The target is a DUF2383 domain-containing protein from Alteromonadaceae, and the sequence used here may be a single domain of it. Its binding site is mostly helical, with nonpolar patches among charged side chains and a lysine on a nearby loop.

Target sequence: MSNDVKQVNKVTDVIAVLRAGADFYEESISEAEHESVKQIFAKMMFEKKAAVEALQPFAIAEQGKKETGESIAVNVRNMYTKLAGMLSFDKEHTYVSQLEEVEDKTLEVIDEALEEDQPEVCARALNEIRSTMQACHDQMKALQELTA

The binder is an antibody Fv, which starts as: VH: DVQLQESGPSLVKPSQTLSLTCSVTGDSISLAPWSWIRKFPGNRLEYMGYVLTDDLTKYNPSLKSRISITRDTSKNQYYLDLNSVTTEDTATYYCANLRNGYWGQGTLVTVSA VL: DIVLTQSPATLSVTPGNSVSLSCRASQSVKMSLHWYQQKSHESPRLLIKYALLRESGIPSRFSGSGSGTDFTLSINSVETEDFGMYFCQQDKEETLTFGGGTKLEIK

Co-folded model of the target and the binder:
């Protein structure tokens, strides 16, 4: 067996997107009109918080500490969404549309991490989380279409 | 189905170490936080701490000098050691994965001379 | 530590009636508040996570509401199987805490 040790890489980026996404969903719950939409936002928030917890051991391996930062891109989208919602005749759809874009970004960042030659345990965790985030994405895409 | 089962002594003498095992079936313990919680007489629940990896544990500060939570992924088990027990440590002890709401049946441990 | 205060300590109800159980946090936990049921001689059972998400398999008569510091668990049309203890739990801070519980008993 080779003496090369695979390095954890880009997991801190994944955590940052998930953390920012979870906060965005949490703040969006009060902006939703329908109870069913609030339930979906809370579910998305929960799934992202759970994924962050599962990935923190790998962040410690990558950078020596837990990742507590958040994605700038997702946070800028959050701020834009608050402004756009104030100006929109359909605030709920505005939030749903922007949160669906967060799901797209989340999958993109996970896929970038999976392109790295990760340790097997890390790759397995990322793949499991990718599967969950794909389901989140599909649910938000369907919600976006339903509220259009 | 995920199941958790506590095992260990039901009686421990004061000043000894309380040692419990949680056996997990139906899922791997590798990448989730696994907790210990205890319920005192009078229905008060106290979170004791969790283990996530061999190097990542968090403990309730009230227990920090006395508690150790460890795991053995090859046996799919994790463990509680509580040092220097007193009668005030008499409680029902639960292992749990709080993220998913999985709890063991609980085991009553009595600390008595 | 974040203190969770549950009220009332005991709630007597006739089956078929509806009840609300209160949990108040000493500081904001945002949405990080969860509800458990514990019947005699059983382990706790997760009912509601993140203030309002009903856990899979939990009957629709259970619902949660609130955010920040004030939270409510509602049980519409209480059934005889619902009697027991109810606890709130927060995980906003890494030192998780539980409320003192509300006992739901038959009137």
């Amino acid at each position: 067996m080779s003496n090369d040790v695979k390095q954890v890489n880009k997991v801190t980026d994944v955590i940052a997107v998930l953390r920012a996404g979870a906060d965005f969903y949490e703040e969006s719950i009060s902006e939703a009109e329908h109870e069913s939409v609030k339930q979906i936002f809370a579910k998305m928030m929960f799934e992202k918080k759970a994924a962050v917890e599962a990935l923190q051991p790998f962040a410690i391996a990558e950078q020596g500490k837990k990742e507590t930062g958040e994605s700038i891109a997702v946070n800028v989208r959050n701020m834009y969404t608050k402004l756009a919602g104030m100006l929109s005749f359909d605030k709920e759809h505005t939030y749903v549309s922007q949160l669906e874009e967060v799901e797209d970004k989340t999958l993109e960042v996970i896929d970038e991490a999976l392109e790295e030659d990760q340790p097997e345990v890390c790759a397995r965790a990322l793949n499991e989380i990718r599967s969950t985030m794909q389901a989140c994405h599909d649910q938000m895409k369907a919600l976006q279409e339903l509220t259009a | 189905d995920v199941q958790l089962q506590e095992s260990g002594p039901s009686l421990v003498k004061p000043s000894q170490t309380l040692s419990l095992t949680c056996s997990v079936t139906g899922d791997s313990i590798s990448l989730a936080p696994w907790s210990w919680i205890r319920k005192f007489p009078g229905n008060r629940l106290e979170y004791m701490g969790y283990v996530l990896t061999d190097d990542l544990t968090k403990y309730n500060p009230s227990l920090k000098s006395r508690i150790s939570i460890t795991r053995d992924t090859s046996k799919n088990q994790y463990y509680l050691d509580l040092n220097s027990v007193t009668t005030e440590d008499t409680a029902t002890y639960y292992c749990a994965n709080l993220r998913n709401g999985y709890w063991g049946q609980g085991t009553l441990v009595t600390v008595s001379a | 530590d974040i203190v969770l205060t549950q009220s009332p300590a005991t709630l007597s109800v006739t089956p078929g009636n509806s009840v609300s159980l209160s949990c108040r946090a000493s500081q904001s936990v945002k949405m990080s508040l969860h509800w458990y049921q514990q019947k005699s001689h059983e382990s706790p059972r997760l009912l509601i996570k993140y203030a309002l998400l009903r856990e899979s398999g939990i009957p629709s008569r259970f619902s949660g509401s609130g955010s920040g510091t004030d939270f409510t668990l509602s049980i519409n049309s209480v059934e005889t199987e619902d009697f027991g203890m109810y606890f709130c739990q927060q995980d906003k801070e890494e030192t998780l805490t539980f409320g003192g519980g509300t006992k739901l008993e038959i009137k």

Binder residues carry H: for the heavy chain or L: for the light chain, and target residues have no prefix. Numbering runs sequentially along each chain rather than following an antibody scheme. All structures and binding effects here are computed from modelled interfaces, not measured.

Initially, the light chain mainly covers E26, I29 and the stretch from Q39 to K49, while the heavy chain covers A50 to I60. Both reach the loop residue K66. Each step alters the best design so far, called the reference.

## Step 1: L:M31

Is L:M31→Y, in CDR-L1, bad news for predicted binding? No, it is good news, and the swap enters the reference.

Methionine packs against E26, I29 and M45, and its backbone hydrogen-bonds to E26. Tyrosine keeps all of this except the M45 contact. Elsewhere, H:R99 loses its hydrogen bond to the A50 backbone, and L:L52 stops packing against Q39 and A42. These losses do not explain a gain, but a broad, rigid ring may cover the surface around I29 better than a flexible chain.

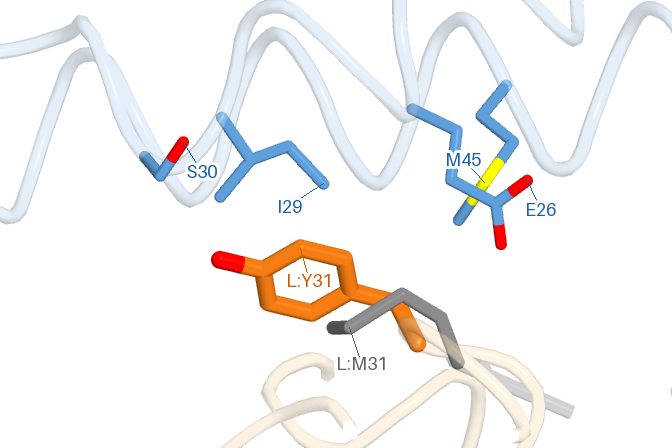
L:M31→Y beside E26, I29, S30 and M45, with the old side chain gray, the new one orange and target residues blue. Only one of the repeated predictions is pictured each time, with dashes for its possible hydrogen bonds; a bond that most other predictions lack is treated as absent in the text.

## Step 2: H:A32

Consider H:A32→G, in CDR-H1. Does it raise, lower or preserve predicted binding? It roughly preserves it, so the reference stands.

Neither residue makes steady contact with the target. Contacts shift elsewhere: L:L52 gains A42, L:L53 trades Q39 for F46, and H:R99 loses its F46 contact and a salt bridge to E53. The methyl group seems dispensable.

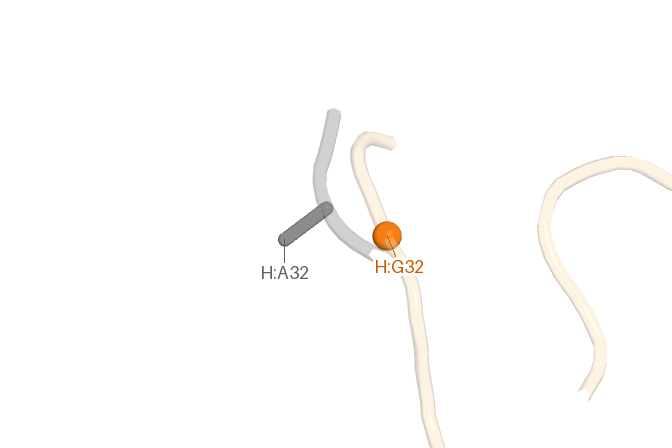
H:A32→G, with no target residue near enough to draw.

## Step 3: H:L56

Is H:L56→Y, in CDR-H2, predicted to be favourable or unfavourable for binding? Favourable, and it is carried forward.

Both side chains lie against I60 and K66, and the only change in partners is that L:L53 leaves Q39. The gain may therefore come from a better fit to the same residues. An aromatic face suits both isoleucine and the hydrocarbon stem of lysine, while the hydroxyl tolerates water.

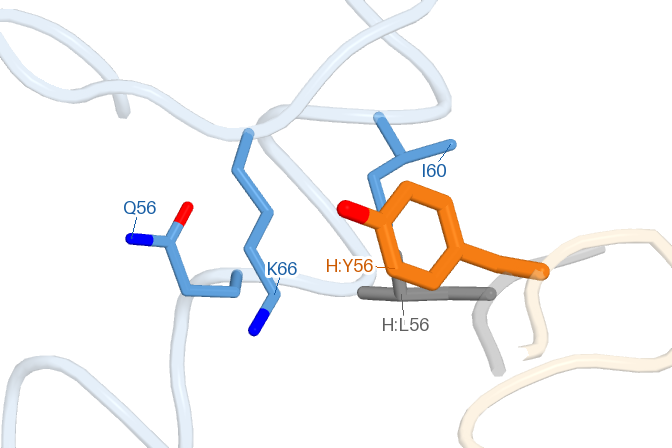
H:L56→Y beside Q56, I60 and K66.

## Step 4: L:K30 and L:L53

Would pairing L:K30→R in CDR-L1 with L:L53→E in CDR-L2 be bad news for modelled binding? Yes, very bad, and neither swap is kept.

In the reference, L:K30 rests on E26 and L:L53 on A42 and K43. The variant has no reliable binding pose, so its contacts cannot be read. Arginine retains the positive charge, whereas glutamate puts a charge where leucine covered nonpolar atoms. That makes glutamate the likelier cause, though the swaps are not tested separately.

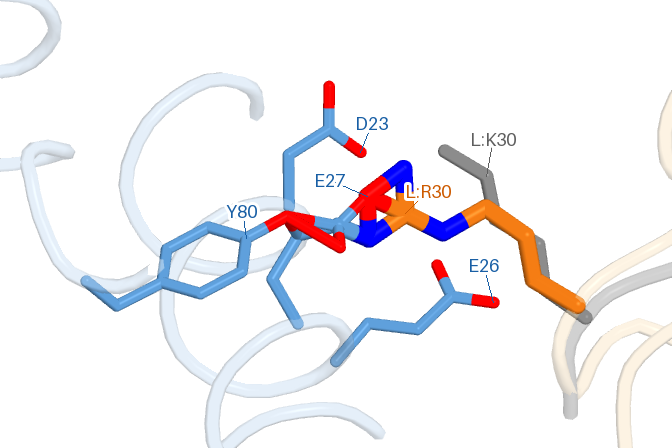
L:K30→R beside D23, E26, E27 and Y80.

## Step 5: L:V29

Take L:V29→F, in CDR-L1. Does predicted binding rise, fall or hold? It falls, and valine stays.

Either residue only grazes E26, and neighbouring L:K30 even gains a contact with E27, so the contacts leave the loss unexplained. This position often points inward to support the loop, where a bulky ring might disturb its shape.

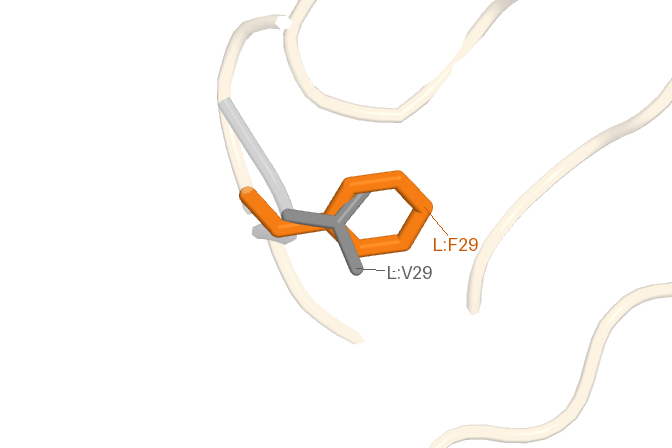
L:V29→F, with no target residue within drawing range.

## Step 6: L:Y50

Does the prediction count L:Y50→I, in CDR-L2, as favourable or unfavourable? Strongly unfavourable, so the reference keeps tyrosine.

The tyrosine spans M45, F46 and K49. Isoleucine holds M45 and F46 and picks up A42, but no longer reaches K49. A new hydrogen bond from L:S32 to K49 does not make up the loss. A short, branched side chain probably cannot replace a flat ring lying across this patch, so hydrophobicity alone seems insufficient.

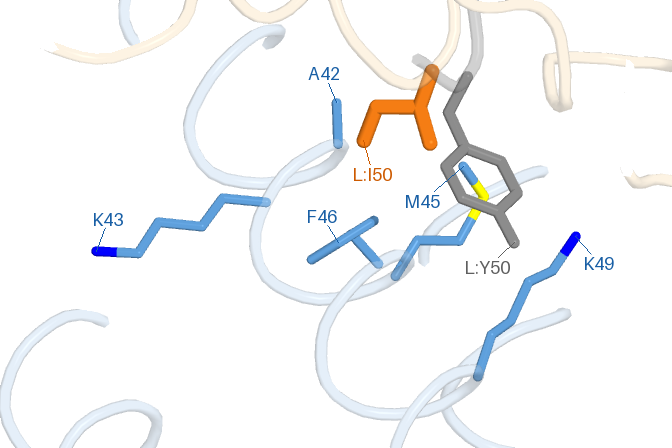
L:Y50→I beside A42, K43, M45, F46 and K49.

## Step 7: H:P33 and H:R99

Are H:P33→Y in CDR-H1 and H:R99→Q in CDR-H3 together bad news for predicted binding? No, they improve it, and both join the reference.

Proline only packs against E53, whereas tyrosine packs against and hydrogen-bonds to both E53 and K66. Its hydroxyl can donate and accept, which suits an acid and an amine side by side. Glutamine has no steady contact, giving up arginine's packing on A50 and E53 and its salt bridge to E53. L:L52 also regains A42. The tyrosine offers a plausible explanation, but the gain can be credited only to the pair.

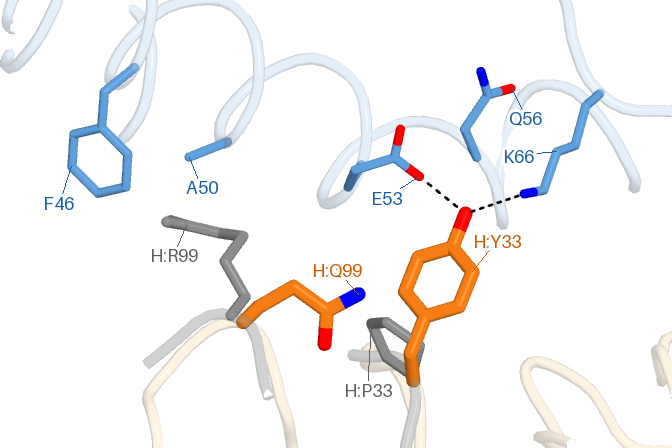
H:P33→Y and H:R99→Q beside F46, A50, E53, Q56 and K66.

## Step 8: L:L96

Consider L:L96→T, in CDR-L3. Is binding expected to strengthen, weaken or stay level? It stays about level, and the swap is not adopted.

Neither side chain touches the target consistently, which probably explains why a smaller, more polar residue matters so little.

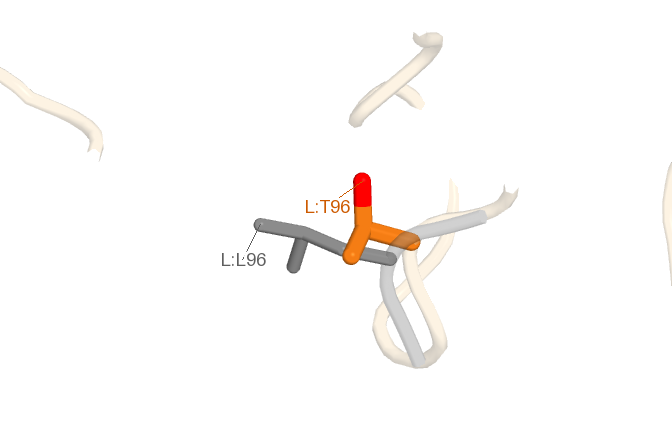
L:L96→T, with no target residue close enough to show.

## Step 9: L:K49 and L:L53

Is the framework swap L:K49→P, combined with L:L53→K, favourable or unfavourable for computed binding? Very unfavourable, and both are dropped.

Proline still touches F46, as L:K49 did. At position 53, leucine by now covers A42, K43 and F46, and lysine loses A42. H:L31 also leaves P57 and H:Y33 stops packing against K66, although H:Q99 gains a hydrogen bond to the A50 backbone. Proline may distort the approach to CDR-L2, and lysine brings a like charge close to K43. Either could be responsible.

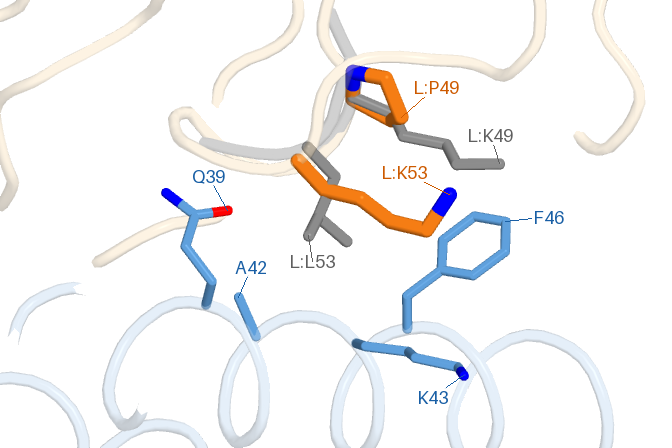
L:K49→P and L:L53→K beside Q39, A42, K43 and F46.

## Step 10: L:R54

Is L:R54→L, in CDR-L2, bad news for predicted binding? It is neither good nor bad, and the reference is unchanged.

Although it sits next to L:L53, this position has no lasting target contact with either residue. Its charge appears to contribute little.

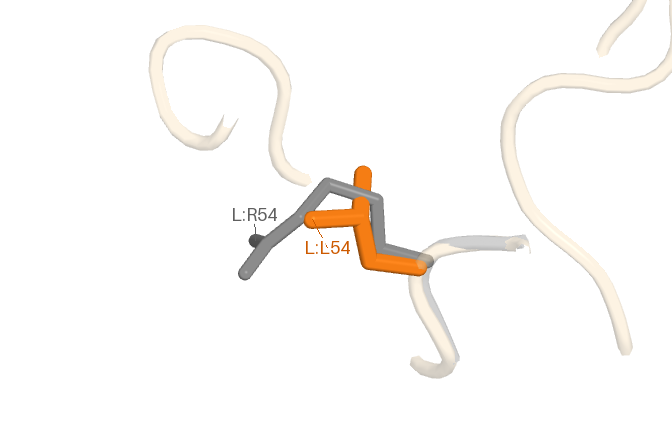
L:R54→L, with no target residue near enough to appear.

## Step 11: L:L53 and L:E94

Take L:L53→W together with L:E94→D in CDR-L3. Do they raise, lower or preserve modelled binding? They lower it sharply, and neither is retained.

Tryptophan touches K43 and F46 but loses A42, while aspartate keeps glutamate's salt bridge to K66. In the heavy chain, H:L31 and H:T53 both leave P57, and H:Y50 loses its hydrogen bond to K66. The large ring may shift the whole Fv, though this step alone cannot separate the swaps.

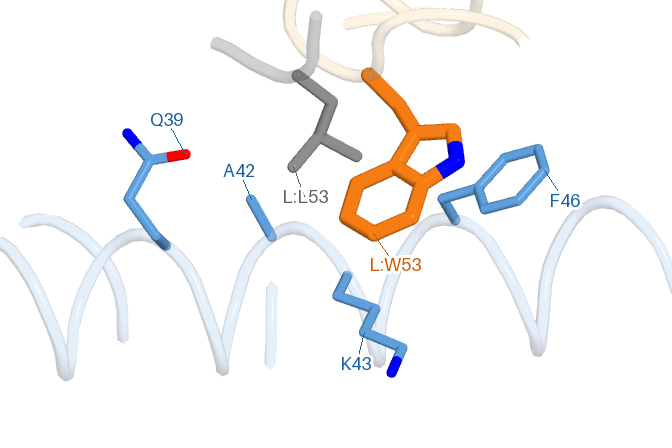
L:L53→W beside Q39, A42, K43 and F46.

## Step 12: L:E94

Is L:E94→D on its own favourable or unfavourable in the prediction? Neither; it looks neutral, and glutamate stays.

Here the shorter aspartate loses the salt bridge to K66 at no clear cost, perhaps because H:Y33, H:Y50 and H:Y56 already engage that lysine in the reference. This points to tryptophan as the main problem in step 11, although the swaps could interact.

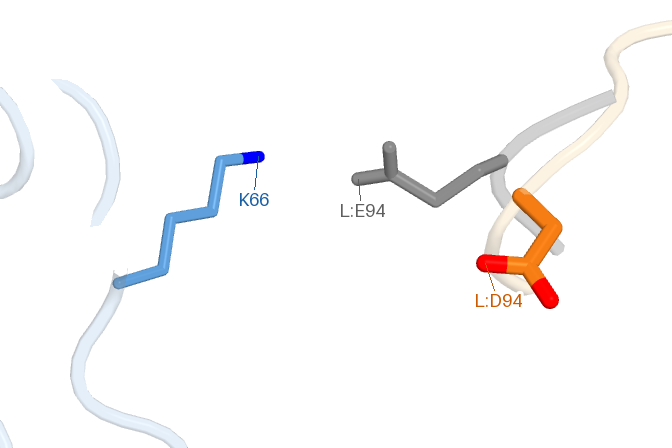
L:E94→D beside K66.

## Step 13: L:Y31

Would L:Y31→A be bad news for predicted binding? Yes, and tyrosine remains.

In the current reference, tyrosine packs against E26, I29 and M45. Alanine keeps E26 and M45, along with the backbone hydrogen bond to E26, but cannot reach I29. H:Y33 also loses its packing against K66. Together with step 1, this suggests that the backbone bond survives different side chains, while a broad ring covers the patch best.

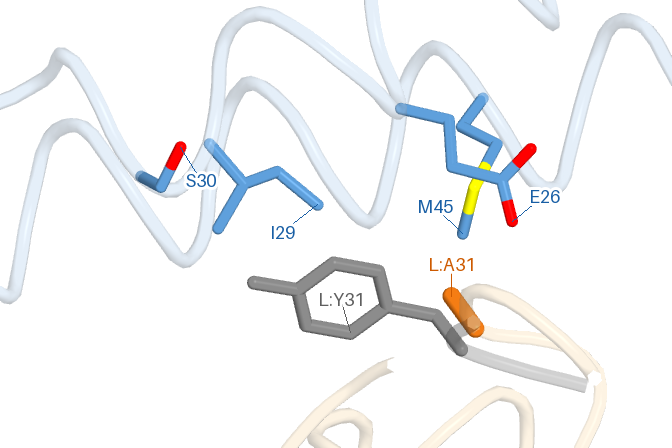
L:Y31→A beside E26, I29, S30 and M45.

## Step 14: H:Y56 and L:Y31

Consider H:Y56→K with L:Y31→R. Does predicted binding rise, fall or hold? It falls steeply, and both tyrosines stay.

The reference has H:Y56 on I60 and K66, and L:Y31 on E26, I29 and M45. The variant cannot be placed on the target with confidence. Both swaps put flexible, positive side chains over partly nonpolar surface, and the new lysine may also repel K66. Their separate shares of the loss are unknown.

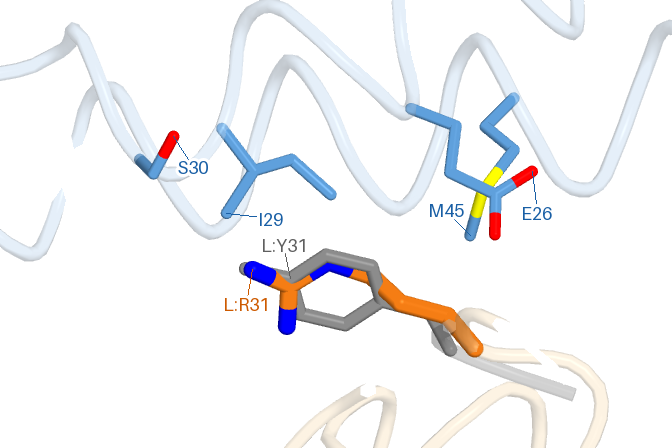
L:Y31→R beside E26, I29, S30 and M45.

## The resulting design

The best design overall carries L:M31→Y, H:L56→Y, H:P33→Y and H:R99→Q. It is predicted to bind far better than the starting Fv, with a confidently modelled interface.

Its sequence is: VH: DVQLQESGPSLVKPSQTLSLTCSVTGDSISLAYWSWIRKFPGNRLEYMGYVLTDDYTKYNPSLKSRISITRDTSKNQYYLDLNSVTTEDTATYYCANLQNGYWGQGTLVTVSA VL: DIVLTQSPATLSVTPGNSVSLSCRASQSVKYSLHWYQQKSHESPRLLIKYALLRESGIPSRFSGSGSGTDFTLSINSVETEDFGMYFCQQDKEETLTFGGGTKLEIK

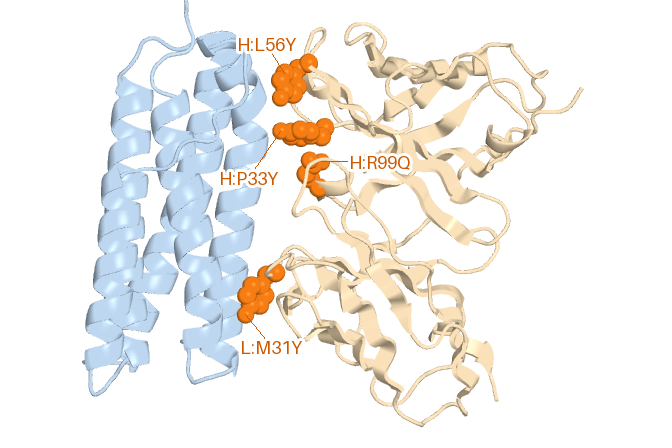
The final complex, with the target pale blue, the binder pale orange and side chains that differ from the start as orange spheres.

## What this target wants

The predictions favour tyrosines where nonpolar surface meets charged residues: L:Y31 on E26, I29 and M45, L:Y50 across M45, F46 and K49, and H:Y56 on I60 and K66. They also favour H:Y33 bridging E53 and K66, tested only alongside H:Q99.

A medium-sized nonpolar residue seems to suit L:L53, over A42, K43 and F46. Every variant with a charged or bulky replacement there fares far worse, though each includes a second swap. H:L31, H:L52 and H:T53 around P57, H:Y50 at K66, and L:L52 at Q39 and A42 support the modelled interface, but their side-chain preferences are untested. The L:E94 salt bridge looks optional, and the swaps at H:A32, L:R54 and L:L96 make little difference.

The predictions argue against shrinking L:Y31 or L:Y50 and against enlarging L:V29. On evidence from paired swaps only, they also discourage proline at L:K49 and positive charges in place of L:Y31 and H:Y56.